Q: How does a binder grip a surface where greasy side chains lie among acidic ones? That is the problem posed by this site on elongation factor 1-beta from the TACK group of archaea. The binder is a nanobody, numbered sequentially rather than by an antibody scheme.

Target: MGKVLVLVRLLPEDVETTPETLLERVKEKLPEIYEVLRHQAEPIAFGLQALRMIIAMPEEYIGGTNELEEILSQVQGVSQVDVLNVSRAL

Starting nanobody: QVQLQQSGGGLVQAGGSLRLSCAASGRTSSIIAMGWFRQAPGKEREFVGGIFSASGRTTYADSVRGRFTISRDDAKATVYLQMNSLKPEDTAVYYCATLVYLTPGGSNYLYEIWGQGTQVTVSS

Structure prediction before any mutation:
Amino acid sequence: MGKVLVLVRLLPEDVETTPETLLERVKEKLPEIYEVLRHQAEPIAFGLQALRMIIAMPEEYIGGTNELEEILSQVQGVSQVDVLNVSRAL
Amino acid sequence: QVQLQQSGGGLVQAGGSLRLSCAASGRTSSIIAMGWFRQAPGKEREFVGGIFSASGRTTYADSVRGRFTISRDDAKATVYLQMNSLKPEDTAVYYCATLVYLTPGGSNYLYEIWGQGTQVTVSS
Repeated sequence: MGKVLVLVRLLPEDVETTPETLLERVKEKLPEIYEVLRHQAEPIAFGLQALRMIIAMPEEYIGGTNELEEILSQVQGVSQVDVLNVSRAL
Repeated sequence: QVQLQQSGGGLVQAGGSLRLSCAASGRTSSIIAMGWFRQAPGKEREFVGGIFSASGRTTYADSVRGRFTISRDDAKATVYLQMNSLKPEDTAVYYCATLVYLTPGGSNYLYEIWGQGTQVTVSS
């Protein structure tokens, strides 16, 4: 029914881990209840690029973003997970 | 907060070696990368090389690859730049820099801290 949109940013461990690689690994690990709607590379510093994503999840999921954050933190090559915004979609 | 103290540098003949040090203090657990930049007179500052805290991987600019080596001493929160086979083209002010990530109060801050710079001069 309703969806929650979560804007996240993944910081890589180093320059060898690209946003494209991170996105592929995210899609492999992410349960089907989560859907990556949009993604974008974000230049940081030292040649690092972060991955920004908008992820949809069911509104009725009462755990909030904690499970999502844990899953993303376990993706190979991720050093930090930032939840930048959480909003409802109608 | 992170503070950086640089040491090393000086005058050396071409083909010689120097070792630069960068010691970090304060909230050093918040450092995600440390590295070196350099700026020659009349040129833009350029990346020399760096080390990433999580992976321990080092990376180098093409101009110094094979001649410069970055290492770290985790107990001292110190990164070293070993510069070998120095050329006159390596003459520059060398800056240590760090990329810092903090989450005070749940807000995410990503920023750079820079050392004071040290002169390296390579004579022909």

A: It must cover the hydrocarbon while leaving charged groups water or a polar partner. The target offers L11, I44, F46 and L48 alongside acidic E13, D14, E16 and D82. All structures and outcomes here are computed predictions, not measurements.

Q: Is the nanobody with L to Y at position 110 and E to F at position 112 worse at binding than the starting design?

A: Yes, it is predicted to be worse. In CDR3, L110 rests against target I44, and E112 grazes target A45. The two aromatic replacements may be too bulky, but the model cannot place this variant reliably. The start remains the current lead.

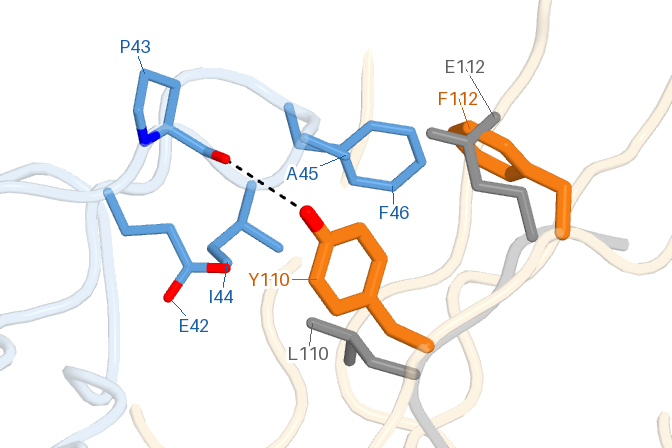
L to Y at position 110 and E to F at position 112 near target I44 and A45, with old side chains gray, new ones orange and target residues blue. Each close-up shows one of several predicted models, with close polar atoms joined by dashes; only those that persist from model to model count as bonds in the text.

Q: Do A to R at position 54 and E to L at position 112 make a better or a worse binder?

A: A better binder, by prediction. Leucine replaces a charge with hydrocarbon and settles against target A45 and F46, a plausible gain. In CDR2, A54 contacts target E13, whereas arginine only skims E13, V78 and S79. Binder I32 also picks up target L11, and binder L110 picks up target R9. Neither mutation is isolated, and both enter the current lead.

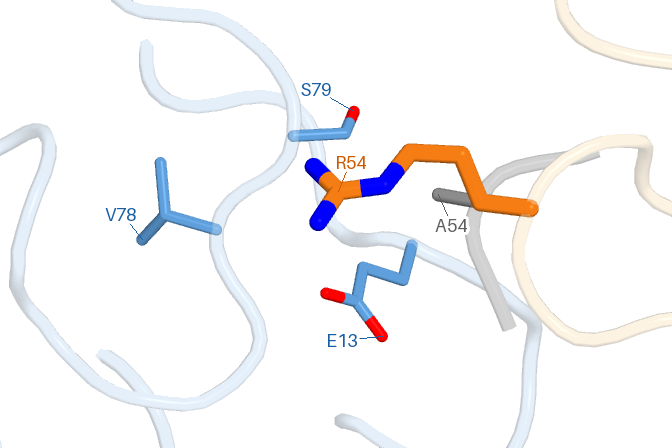
A to R at position 54, with target E13, V78 and S79.

Q: What happens to binding with I to T at position 32 and G to E at position 35?

A: It probably deteriorates sharply, and no dependable pose emerges. In CDR1, I32 lies against target L11 and G35 just reaches target F46. Threonine offers less hydrocarbon, while glutamate may force a charge against the ring.

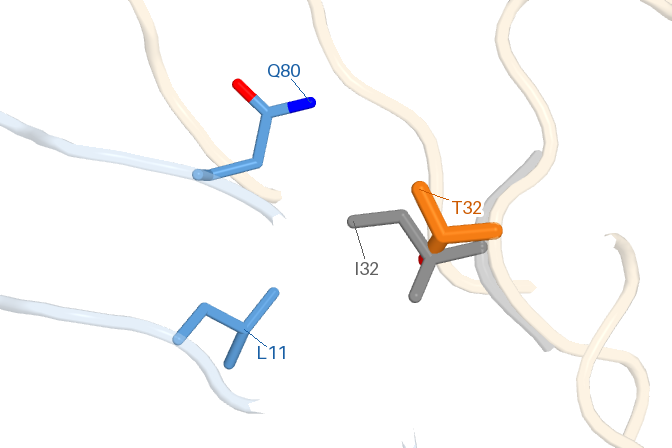
I to T at position 32, overlaid on the lead's pose, with target L11 and Q80.

Q: Which way does binding move with L to I at position 99 and N to Q at position 108?

A: Downward, in the prediction. Isoleucine keeps the leucine's contacts with target I44 and F46 and adds A45. Glutamine still touches target D82 but trades the hydrogen bond there for one to the target's V83 backbone. Binder A97 gains target F46 as binder L112 loses it. These exchanges do not clearly explain the decline.

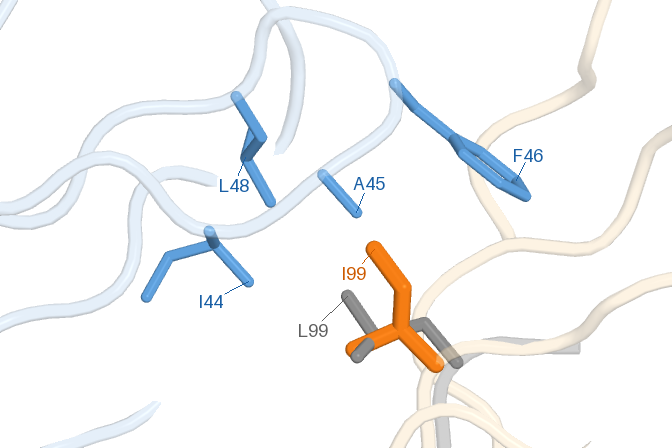
L to I at position 99, with target I44, A45 and F46.

Q: Would a design with A to G at position 33 and M to R at position 34 bind less well than the current lead?

A: No, it is expected to bind about as well. Glycine gives up most of alanine's contact with target F46, which position 34 hardly reaches either way. Binder I32 loses target L11, but new contacts from binder A97, L99 and Y101 may compensate. Neither mutation is kept.

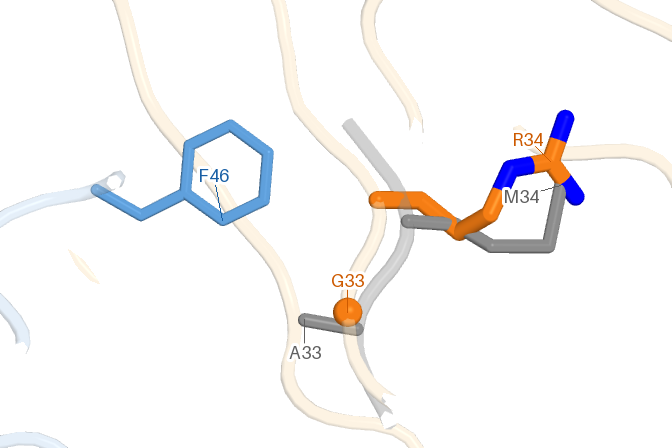
A to G at position 33 and M to R at position 34, with target F46.

Q: Is the design with A to Y at position 33 and Y to H at position 101 a worse binder?

A: Yes, far worse by prediction, with no trustworthy pose. A33 sits against target F46, where tyrosine may not fit. In CDR3, Y101 touches target Q80 and hydrogen-bonds to D82; what histidine does there cannot be read from this pair.

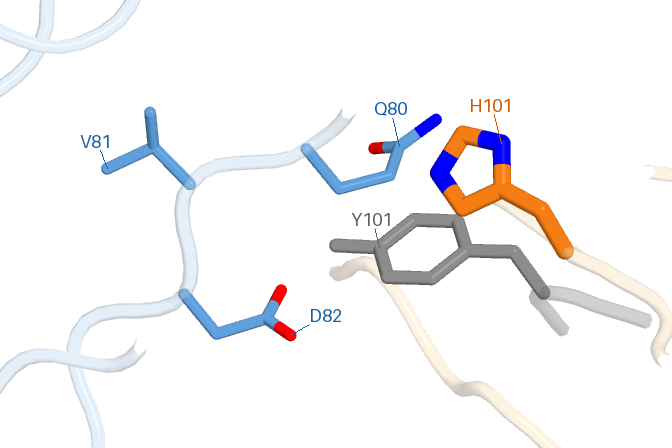
Y to H at position 101, overlaid on the lead's pose, with target Q80 and D82.

Q: Do F to M at position 52 and R to Y at position 57 make the binder better or worse?

A: Worse, the model predicts, and its placement is uncertain. In CDR2, F52 spans target D14, V15, F46 and L48, while R57 forms a salt bridge with target D14 and touches E16. The pair removes both a rigid ring and a charge suited to this acidic loop.

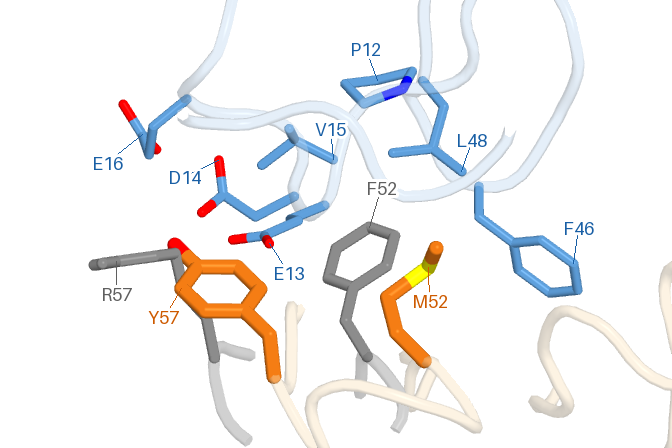
F to M at position 52 and R to Y at position 57, with target D14, V15, E16 and F46.

Q: What happens with A to W at position 33 and R to K at position 57?

A: Binding probably deteriorates greatly, and the pose is unresolved. Lysine keeps the charge that arginine presents to target D14, though with different geometry. Tryptophan, like tyrosine, may overfill alanine's space beside target F46.

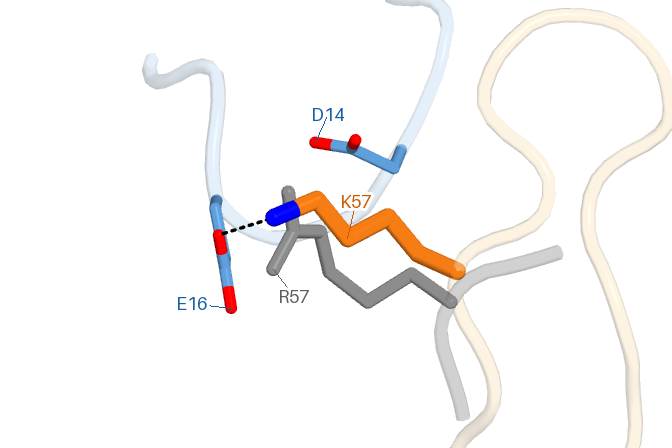
R to K at position 57, with target D14 and E16.

Q: For S to N at position 55 and L to V at position 112, in which direction does binding change?

A: Predicted binding goes down. Asparagine retains serine's hydrogen bond to target D14 but fits less closely. The shorter valine loses target F46 and only brushes A45. Binder I32 also loses target L11, and binder R57 loses target E16, suggesting a looser interface.

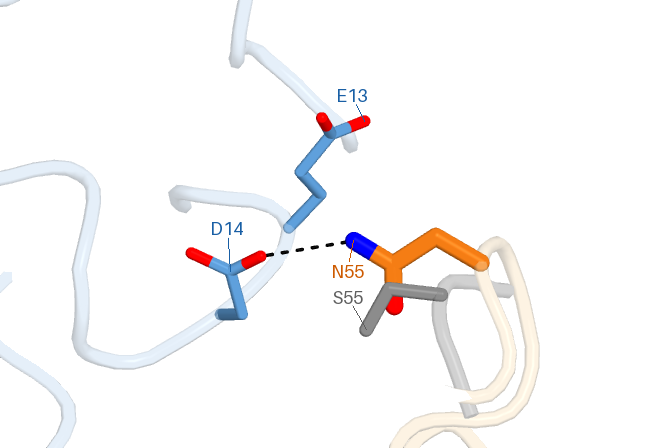
S to N at position 55, with target E13 and D14.

Q: Would F to W at position 52 with L to W at position 99 bind less well?

A: Yes, much less well in the prediction, without a credible pose. F52 and L99 both touch target F46, and L99 also covers target I44. Two tryptophans probably crowd a patch that is already occupied.

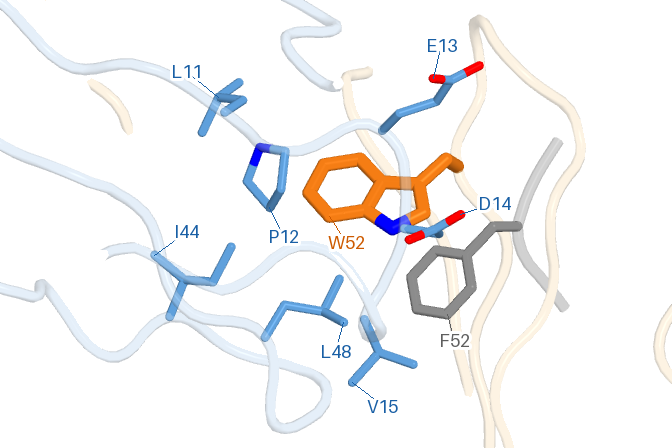
F to W at position 52, with target D14, V15 and L48.

Q: Is binding worse with F to N at position 52 and S to N at position 55?

A: Yes, it is computed to be worse, and the docking is unclear. A small amide is probably a poor substitute for the ring against target V15, F46 and L48. Whether position 55 keeps its hydrogen bond to target D14 is unknown.

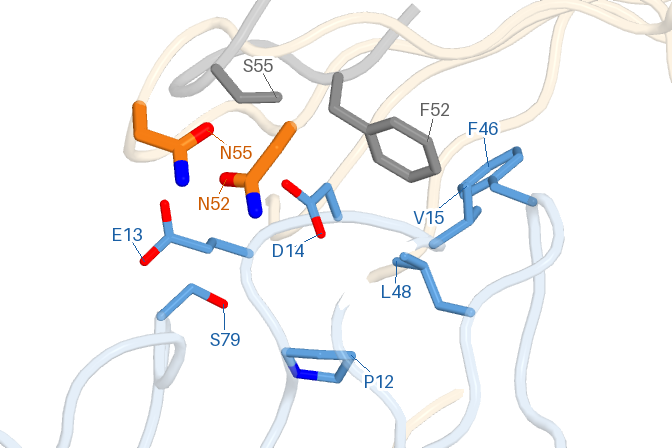
F to N at position 52 and S to N at position 55, with target D14, V15, F46 and L48.

Q: Does S to N at position 55 with N to K at position 108 give a better or a worse binder?

A: Neither; predicted binding stays comparable. N55 hydrogen-bonds to target D14 as serine does, and lysine turns the hydrogen bond with target D82 into a salt bridge. Binder T59 and Y101 gain contacts, while binder L110 loses target R9. N55 can evidently be tolerated, which casts suspicion on its earlier partners. The current lead is unchanged.

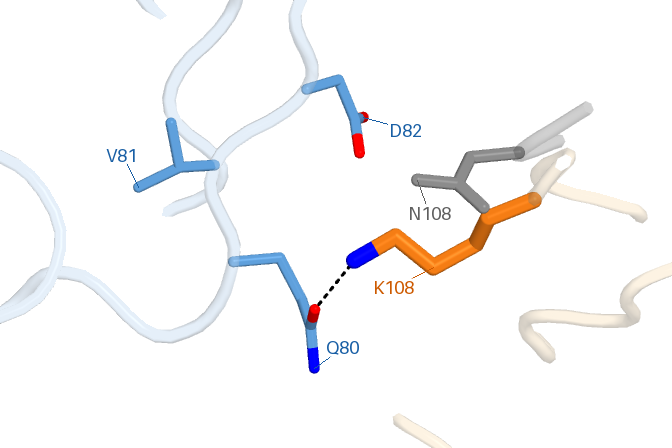
N to K at position 108, with target Q80 and D82.

Q: What happens to binding with G to E at position 35 and F to V at position 52?

A: It probably falls steeply, with no well-defined complex. Glutamate replaces a glycine at the edge of target F46, and valine shortens the side chain covering that same ring. Either could spoil the hydrophobic fit.

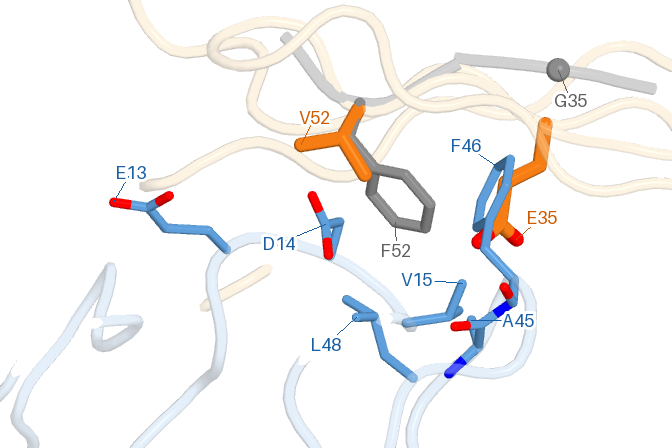
F to V at position 52 and G to E at position 35, overlaid on the lead's pose, with target V15, F46 and L48.

Q: Which direction does binding take with S to T at position 55 and L to I at position 112?

A: Upward: predicted binding improves. Threonine keeps the hydrogen bond to target D14 and adds contact with E13, plausibly through its extra methyl group. Isoleucine holds target A45 but loses F46, and binder L110 loses target R9. The credit cannot be divided, and both mutations join the current lead.

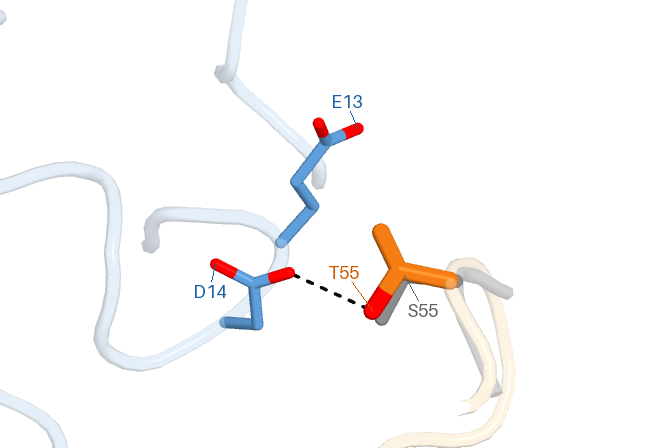
S to T at position 55, with target E13 and D14.

Q: Would F to T at position 52 with T to I at position 98 bind less well?

A: Yes, far less well, by prediction. Threonine retains target D14 but abandons V15, F46 and L48. Position 98, in CDR3, has only slight contact with target F46 before and after. New contacts from binder A97 and Y101 apparently cannot replace the ring.

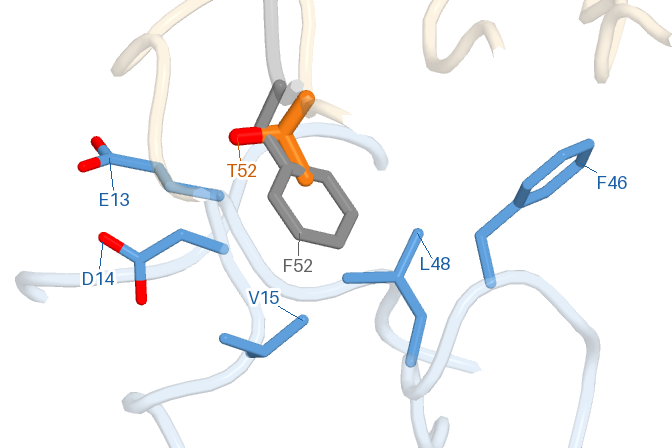
F to T at position 52, with target D14, V15, F46 and L48.

Q: Is the design with F to V at position 52 and T to M at position 98 worse?

A: Yes, it is modelled as much worse. Valine keeps only target L48, and methionine, like threonine, scarcely meets target F46. Binder R57 and Y101 gain contacts, while binder R54 loses target S79. Hydrophobicity alone seems insufficient at position 52.

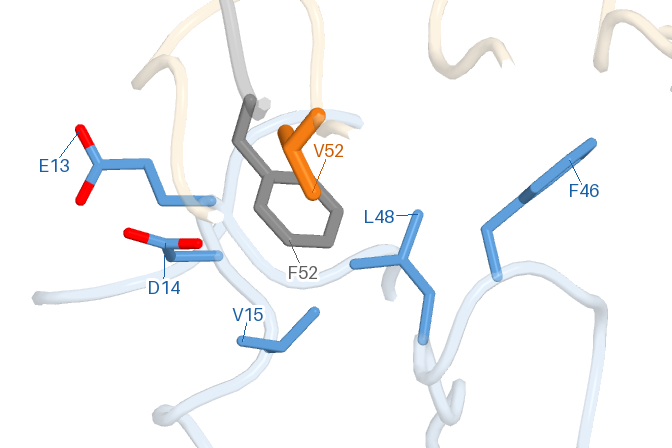
F to V at position 52, with target V15, F46 and L48.

Q: Do I to E at position 32 and Y to H at position 101 make a better or a worse binder?

A: A better one, in the prediction. Glutamate preserves isoleucine's contact with target L11 and adds hydrogen bonds to target S79 and Q80. Histidine keeps tyrosine's hydrogen bond to target D82 and adds one to Q80. Binder N108 shifts its hydrogen bond from target D82 to the V83 backbone, and binder R54 and L110 regain target E13 and R9, respectively. Both mutations enter the current lead. Histidine's presence here suggests that tyrosine at position 33 caused the earlier setback.

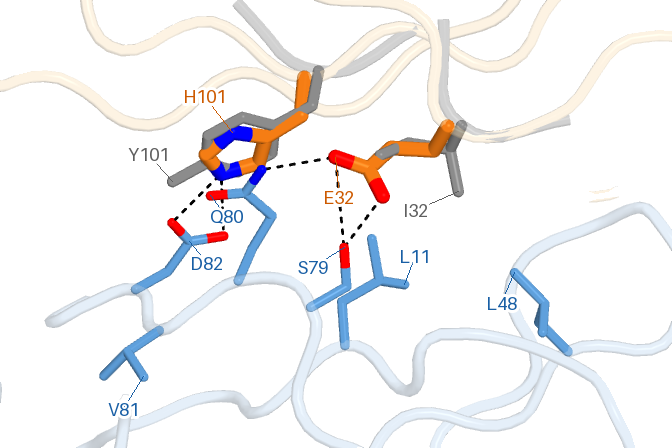
Y to H at position 101 and I to E at position 32, with target L11, S79, Q80 and D82.

Q: What happens with E to S at position 32 and G to D at position 50?

A: Binding probably deteriorates severely, and no reliable arrangement is found. Serine is likely too short to span target L11, S79 and Q80 as glutamate does. Aspartate puts a charge where G50, in CDR2, lightly touches target F46.

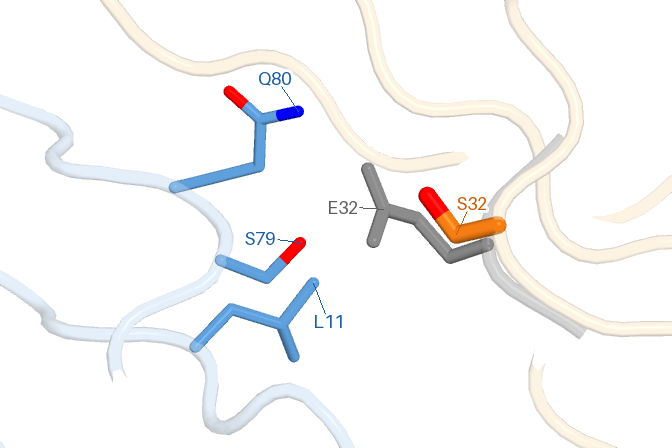
E to S at position 32, overlaid on the lead's pose, with target L11, S79 and Q80.

Q: Which way does binding go with G to E at position 35 and F to D at position 52?

A: Steeply downward, by prediction, with the pose undetermined. A glycine and a phenylalanine bordering target F46 both become carboxylates, which are costly to bury and may be repelled by target D14.

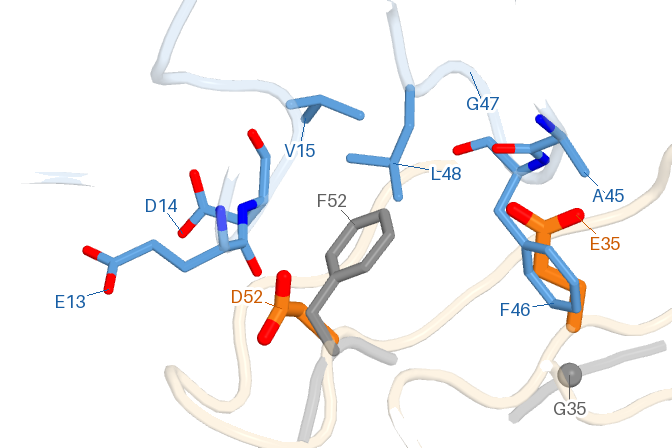
F to D at position 52 and G to E at position 35, overlaid on the lead's pose, with target D14, V15 and F46.

Q: Which design is best overall?

A: The current lead, carrying E32, R54, T55, H101 and I112. It has a confidently modelled interface and is predicted to bind far better than the start.

Final nanobody: QVQLQQSGGGLVQAGGSLRLSCAASGRTSSIEAMGWFRQAPGKEREFVGGIFSRTGRTTYADSVRGRFTISRDDAKATVYLQMNSLKPEDTAVYYCATLVHLTPGGSNYLYIIWGQGTQVTVSS

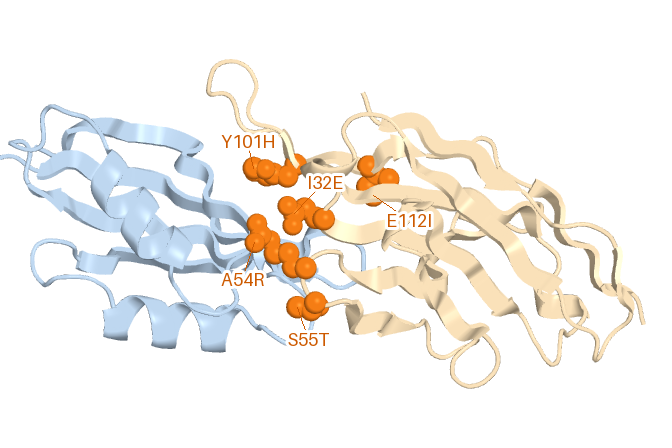
The whole final complex, target pale blue and binder pale orange, with side chains that differ from the start as orange spheres.

Q: What does this target want from a binder?

A: The predictions favor a close hydrophobic fit around target F46, supplied by binder A33, F52, L99 and framework residues F37 and F47, with binder L110 covering target L11 and I44. Every design replacing F52 fares worse, whether the substitute is larger, smaller or polar. Leucine or isoleucine at binder position 112 accompanies gains, though it is not a main contact in the final complex.

Around that core, the predictions favor polar side chains with the right reach. Binder T55 and positively charged R57 engage target D14, R54 hydrogen-bonds to target S79, E32 bonds to target S79 and Q80, H101 links target Q80 and D82, and N108 meets the target's V83 backbone.

They disfavor large rings at binder position 33, acids at positions 35 and 50, and short polar residues at position 32. Because mutations always come in pairs, each of these preferences remains an inference.